# Side-chain replacements in a minibinder against a folate-pathway kinase

The binder covered a helix and the neighbouring strands of 2-amino-4-hydroxy-6-hydroxymethyldihydropteridine diphosphokinase, a surface where small and hydrophobic side chains lay among charged ones.

Target sequence: MSPAYTRAVIALGSNLGERNDTLSAAVADLVDPPEVRLLAISPIVQTKAVGGPPGQPDFLNMVIAVETSLPPRELLDHCHAVEQKHLRVREVRWGPRTLDVDIITYGDLVSSDPELTLPHPRAAERAFVLYPWSQIDPAAQLNGERVGDLAVRAADFADLETFDGFQAPAPADSAAAKTTGAEVAPGPLERP

Starting binder, 64 residues: MISRRDLLRAFLSFAFRNGIDPSELIPIYRDKDGGLEKVAAFFRERGDEEAARAFEEEAEEVAR

A model of the two together, with the target as the first chain:
């Protein structure tokens, strides 16, 4: 068994329900095997449902960083198994509809495989991935640009909203989050 | 006895519900000897006894 571990970034998304347990349970399942180790957890962002009837529940999105000894295809299969576990359980038949678990990056691997395109082909256009990712790795880059810079330029950045739970400070020009301004003390747990 | 998976689920659910940044607690979780008491101690060290008790209550509900 190879001891080599590779850093991977995984995005999770789920419908807003009575509780955000789906995302918590999914993260716990993803890192339950010893081959997948949790490194960092982003804040959750809330986005409005797009392309559906009015009154659809919002989406919750987050990103985690892991290190894994699974090859890329096996990590993908693992992500799909976690998706299926939460779809199959059907905690509420007409409640949260789906759990999405997507690999965004796997080390520096570039793959054109249609079933496993890496970096994820749409990540550079989605603030709901880029912003939480920037909060756990400000130095991360995609397409030669900082992910935080990509996030504020993405079309959906204005749609990001404060989730009534954990929320990291937004960039200064964000309209979606309550910012504390230039005194960017880490987190709300620090003293003013 | 709570499993590590159930502990992580409870911790994340608690943190998200209460606006707590879970990143500060990942080192505690990754400690193989980590557990409910270490997480509660984290909150108590910061003077937040109310959060510590709430987390213990939440973790017990998830484990059931």
């Amino acid at each position: 068994m190879s001891p080599a571990y590779t850093r991977a970034v995984i995005a999770l998304g789920s419908n807003l329900g009575e509780r955000n347990d789906t995302l918590s349970a999914a993260v716990a399942d993803l890192v339950d095997p010893p081959e997948v180790r949790l490194l960092a957890i982003s804040p959750i962002v809330q986005t409005k449902a797009v392309g559906g009837p009015p009154g659809q529940p919002d989406f919750l999105n987050m990103v985690i960083a892991v290190e894994t000894s699974l090859p890329p295809r096996e990590l993908l299969d693992h992500c799909h198994a976690v998706e299926q576990k939460h779809l199959r359980v059907r905690e509420v038949r007409w409640g949260p509809r789906t759990l999405d678990v997507d690999i965004i990056t796997y080390g520096d691997l570039v793959s054109s495989d249609p079933e496993l395109t890496l970096p994820h082909p749409r990540a550079a256009e989605r603030a709901f991935v880029l912003y939480p990712w920037s909060q756990i790795d400000p130095a991360a880059q995609l397409n030669g640009e900082r992910v935080g810079d990509l996030a504020v330029r993405a079309a959906d950045f204005a749609d990001l909203e404060t989730f009534d739970g954990f929320q990291a400070p937004a960039p200064a020009d964000s309209a979606a989050a309550k910012t504390t301004g230039a005194e960017v003390a880490p987190g709300p747990l620090e003293r003013p | 006895m709570i499993s590590r998976r159930d502990l992580l689920r409870a911790f994340l659910s608690f943190a998200f519900r209460n606006g707590i940044d879970p990143s500060e607690l990942i080192p505690i979780y990754r400690d193989k000897d980590g557990g409910l008491e270490k997480v509660a101690a984290f909150f108590r060290e910061r003077g937040d006894e109310e959060a510590a008790r709430a987390f213990e209550e939440e973790a017990e509900e998830v484990a059931r």

All structures here, and every gain, loss or tie, were computed rather than measured. Each mutant was compared with the parent sequence, meaning the best design up to that point. Residues belong to the binder unless marked as the target's.

## R5K/F16L/R17A

In helix 1, R5 formed a salt bridge with target D29, F16 rested against target N20, I44 and M62, and R17 sat near the like-charged target R19. The mutant likely ranked far below the parent sequence as a binder. It gave no reliable docked structure, so the cause was unclear, though leucine may have been too small for the space F16 filled.

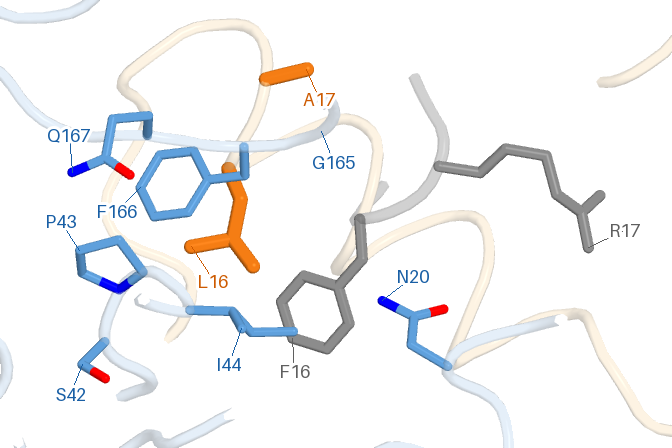
F16L and R17A, with the mutant laid onto the earlier pose near target N20, I44 and F166 (old side chains gray, new ones orange, target residues blue). Throughout, dashed lines are the polar contacts of just the one model drawn; the description keeps to bonds found in a majority of the models.

## R9E/S13R/E24L

R9 lay against target S24 and A25, S13 hydrogen-bonded to target D21 and S24, and E24 in helix 2 had no lasting contact. In a word, the prediction was "better", and this became the parent sequence. E9 kept the old packing and L24 stayed off the target, while R13 formed a salt bridge with target D21. That charge pair plausibly helped, but it was never tested alone.

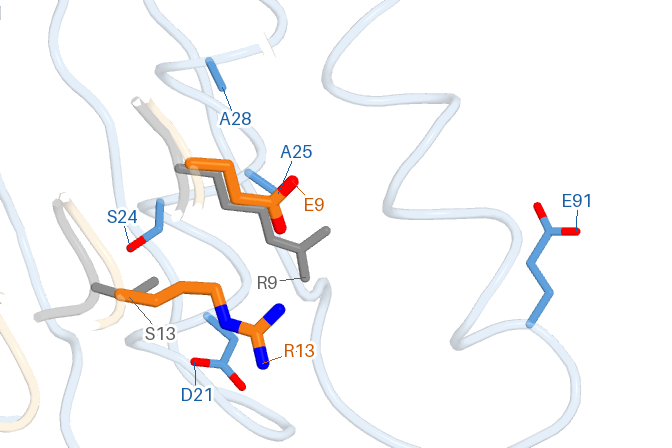
R9E and S13R beside target D21, S24 and A25.

## E9L

E9 leaned on target S24 and A25. At a quick pass, leucine seemed binding-neutral in the model and was not kept. It touched the same residues, as arginine had, suggesting that packing here needed no particular charge. Elsewhere, R30 gained target contacts and R13 lost a backbone hydrogen bond.

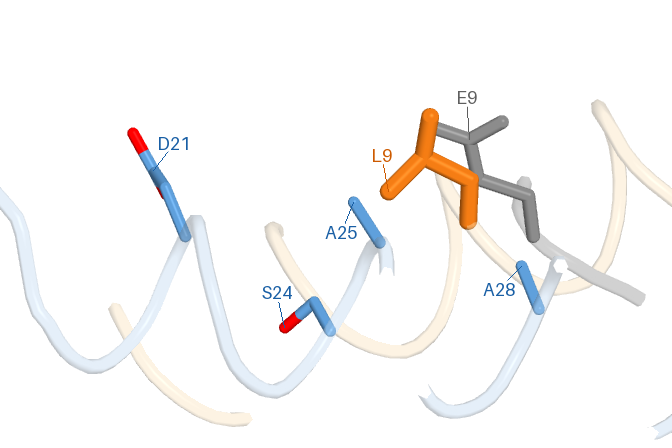
E9L next to target S24 and A25.

## R17K/N18E/I26L

R17 now had a salt bridge to target D21, N18 made no steady contact, and I26 in helix 2 sat on target L38 and I41. The mutant was predicted to bind about the same as the parent sequence, which stayed. K17 lost the bridge, E18 remained uninvolved, and L26 covered the same hydrophobic pair, as might be expected from an isomer.

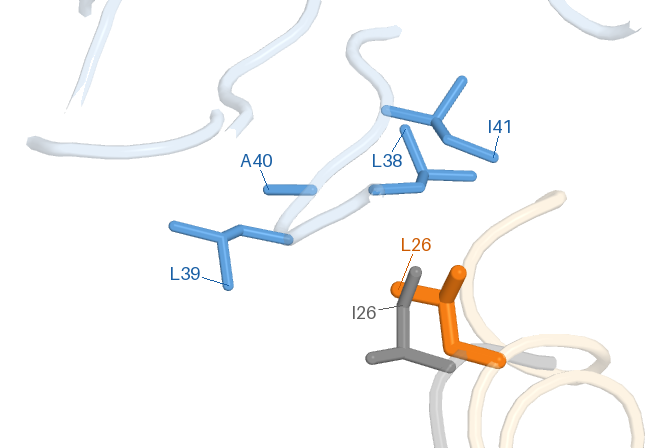
I26L over target L38 and I41.

## R5V/L12Y

Besides pairing with target D29, R5 lay across target A28 and D32, while L12 nestled against target S24 and V27. These replacements made a far poorer predicted binder, with no trustworthy pose. Valine could not form a salt bridge, and tyrosine may have crowded the leucine site; either could have been responsible.

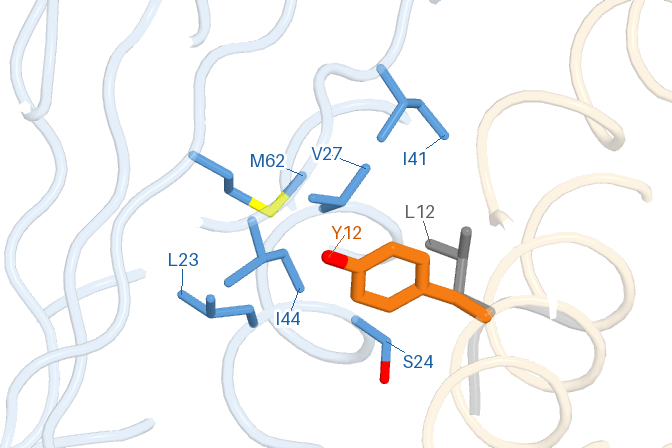
L12Y among target S24, V27 and I41.

## E9V/R17I/G19L/I26F

E9 contacted target S24 and A25, R17 paired with target D21, loop residue G19 grazed target D164 and F166, and I26 covered target L38 and I41. Predicted binding came out far weaker than for the parent sequence. V9 made only faint contact and I17 nothing steady, although L19 met target D164 and F26 spread over target L38 through I41. Losing the flexible glycine may have strained the loop, but no replacement was isolated.

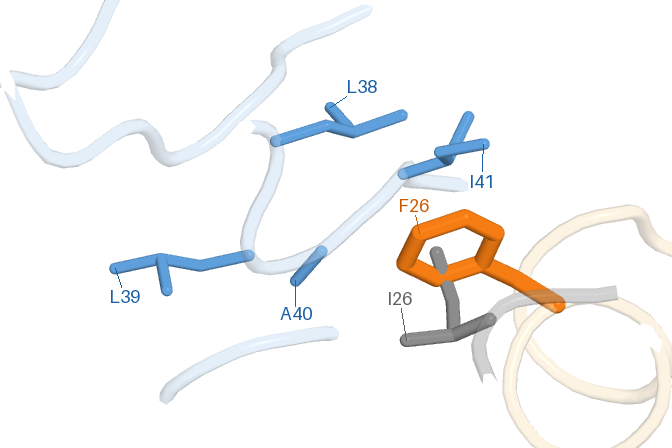
I26F against target L38, L39, A40 and I41.

## R17K

Here the arginine paired with target D21 was replaced alone. The mutant likely ranked alongside the parent sequence as a binder and was not adopted. Lysine only brushed that aspartate, so the bridge from position 17 appeared dispensable.

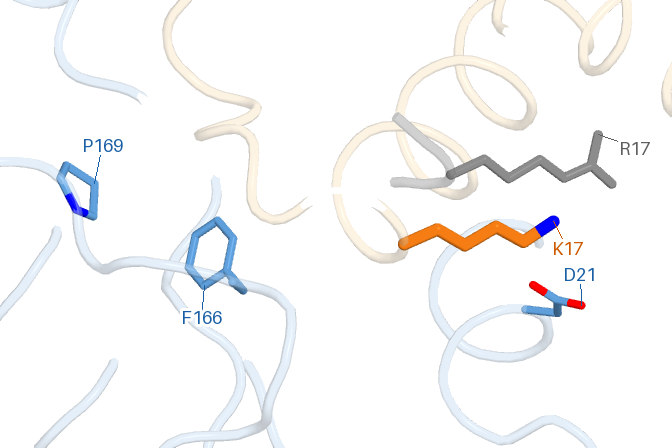
R17K near target D21 and F166.

## S23N/R30L

In helix 2, S23 had no steady contact and R30 skimmed target L38 and L39. The one-word forecast was "better", and both replacements were carried forward. N23 lay against target I41 and hydrogen-bonded to its backbone, while L30 only grazed target L38. The longer amide probably reached a strand that serine could not, though the gain belonged to the pair.

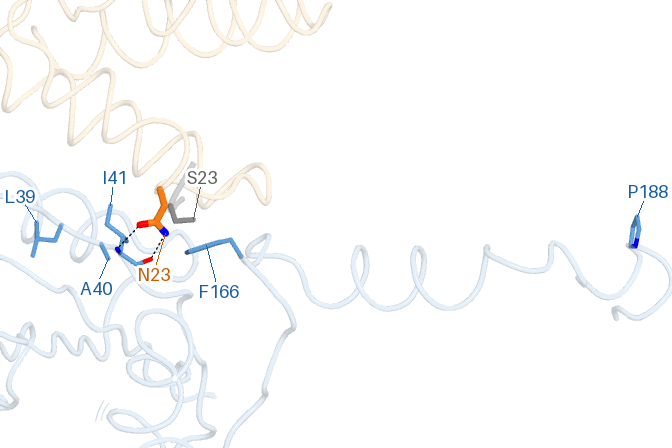
S23N beside target A40 and I41.

## F11M

F11, in helix 1, had no stable contact with the target. At first look, methionine seemed to help predicted binding, and it joined the parent sequence. M11 made no contact either, but L12 picked up target I41 while N23 lost its packing there. The effect was presumably indirect, perhaps through how helix 1 settled within the binder.

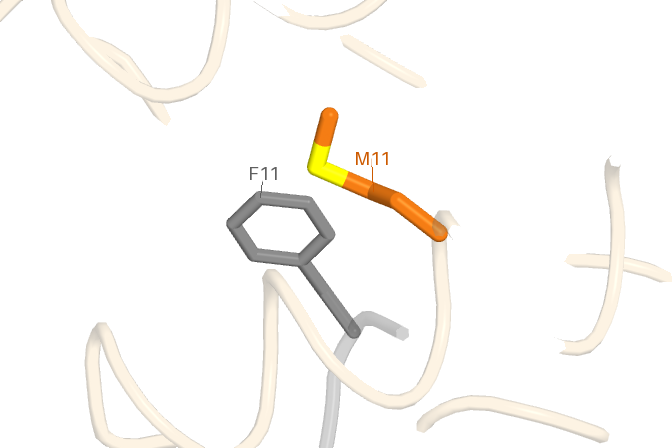
F11M, with no target residue close enough to draw.

## G19V/D21M

In the loop after helix 1, G19 made a backbone-to-backbone hydrogen bond with target G165, and D21 lightly touched target F166. Relative to the parent sequence, the mutant probably bound far worse, by the prediction. The pose shifted, the hydrogen bond vanished, and M21 found no steady partner. As with G19L, a larger residue may have disrupted a turn that suited glycine.

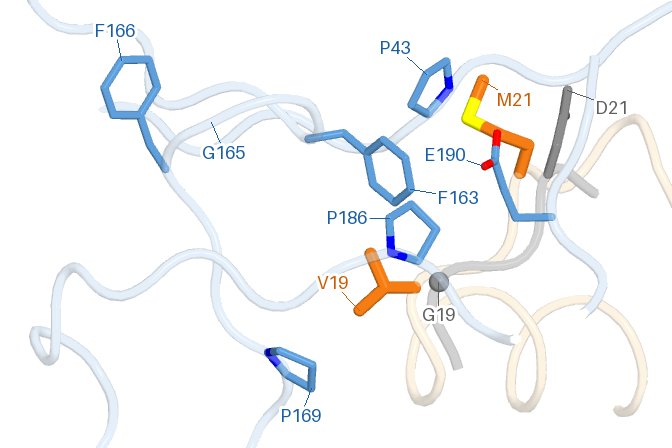
G19V and D21M near target G165, F166 and P186.

## R5K/R17N/P22E/R46P

R5 and R17 paired with target D29 and D21, respectively, P22 in helix 2 rested on target I41 and F166, and R46 in helix 3 made no steady contact. The replacements made a poorer predicted binder, with a shifted pose. K5 kept its salt bridge but lost a hydrogen bond to the target A25 backbone, N17 lost its bridge, and E22 let go of target F166. Proline at 46 may also have disturbed its helix.

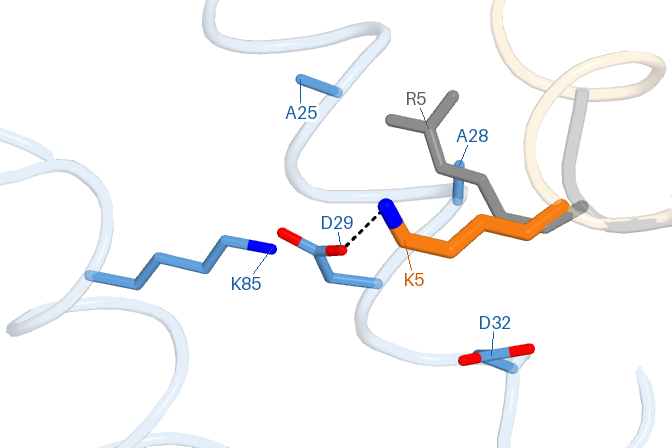
R5K among target A28, D29, D32 and K85.

## Y29W/F42Y

Y29 in helix 2 just reached target V31, and F42 in helix 3 had no regular contact. Modelled binding came out about equal, so the parent sequence stood. W29 only skimmed target V31 and L38, and Y42 stayed away; both seemed too peripheral for extra bulk to matter.

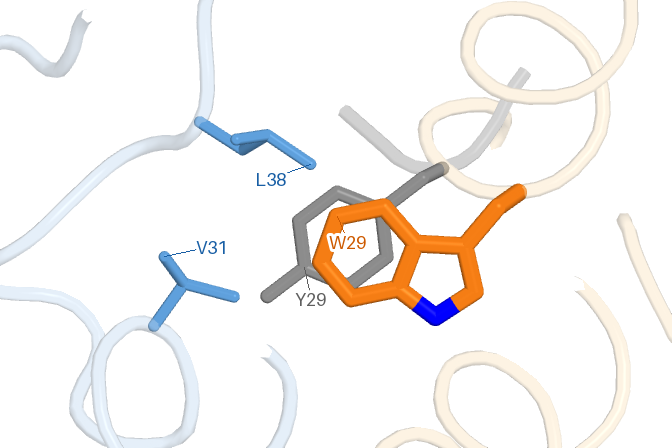
Y29W near target V31 and L38.

## F16Y/I20D/N23G/Y29F

F16 sat against target I44, M62 and F166, and N23 bonded to the target I41 backbone. I20 and Y29 grazed target F166 and V31, respectively. This mutant likely ranked below the parent sequence in predicted binding. In a shifted pose, Y16 hydrogen-bonded to the target S42 backbone but left target M62 and F166, G23 lost its hydrogen bond, and D20 and F29 had no steady contact. The new polar bond apparently did not make up for these losses.

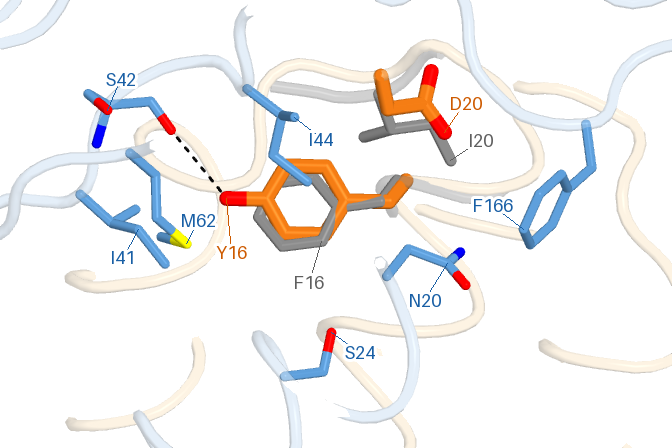
F16Y and I20D near target S42, I44, M62 and F166.

## D21N

The binder's D21 lay at the fringe of target F166. The computed verdict, in a word, was "neutral", and aspartate stayed. N21 brushed target F166 and A177, suggesting that the charge mattered little.

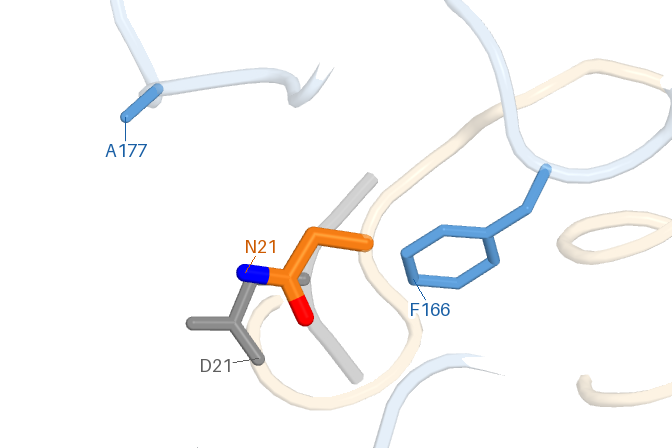
D21N near target F166 and A177.

## F16W/R17K/Y29G/G35S

F16 contacted target I44, M62 and F166, R17 paired with target D21, Y29 skimmed target V31, and loop residue G35 had no steady contact. On a quick reading, the set seemed to help predicted binding, and it was kept. The pose shifted, and W16 retained the old partners while adding target L23 and S24. K17 lost its bridge, G29 and S35 stayed off the target, and R5 and R13 lost hydrogen bonds involving backbone. The larger indole was the likeliest contributor, although it was not isolated.

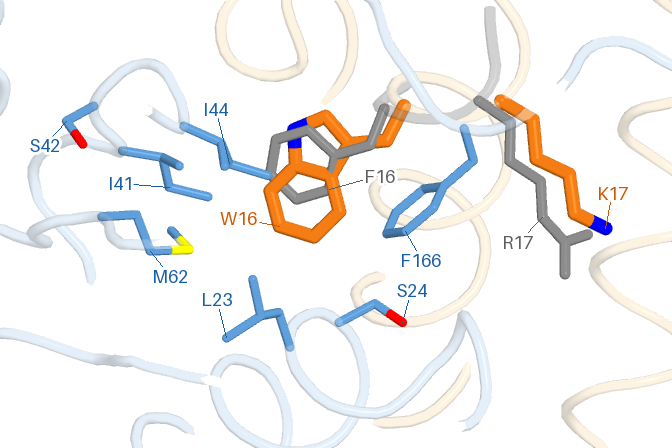
F16W and R17K, with target L23, S24, I44, M62 and F166.

## The resulting design

That last mutant was the best overall, with a confidently modelled interface and far better predicted binding than the start. It carried R9E/F11M/S13R/F16W/R17K/S23N/E24L/Y29G/R30L/G35S.

Final binder: MISRRDLLEAMLRFAWKNGIDPNLLIPIGLDKDGSLEKVAAFFRERGDEEAARAFEEEAEEVAR

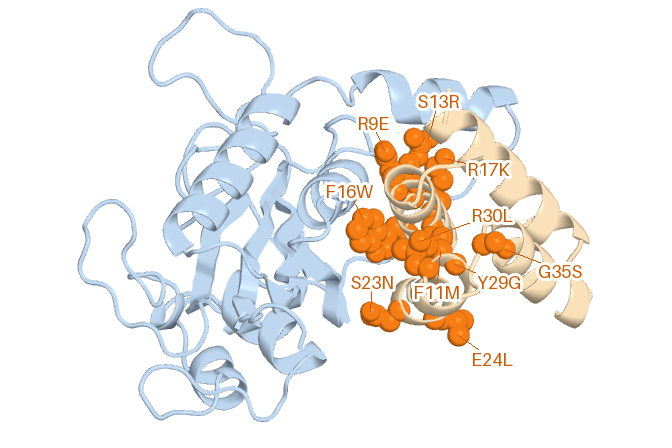
The whole final complex, with the target pale blue, the binder pale orange, and side chains that differ from the start as orange spheres.

## What this target wants

The predictions favored a hydrophobic centre: a large aromatic at 16, with tryptophan reaching target L23, I44, M62 and F166, and aliphatic residues at 8, 12 and 26 covering target V27, A28, L38 and I41. Around it, they favored arginines at 5 and 13 facing target D29 and D21, asparagine at 23 for the target I41 backbone, and methionine at 11 behind the interface.

Leucine at 9, lysine at 17 and asparagine at 21 were each tolerated. The predictions disfavored mutants that replaced G19 or P22, put tyrosine at 12, removed the charge at 5, or put leucine or tyrosine at 16. Each of those came with other replacements, so they are cautions rather than separately established causes.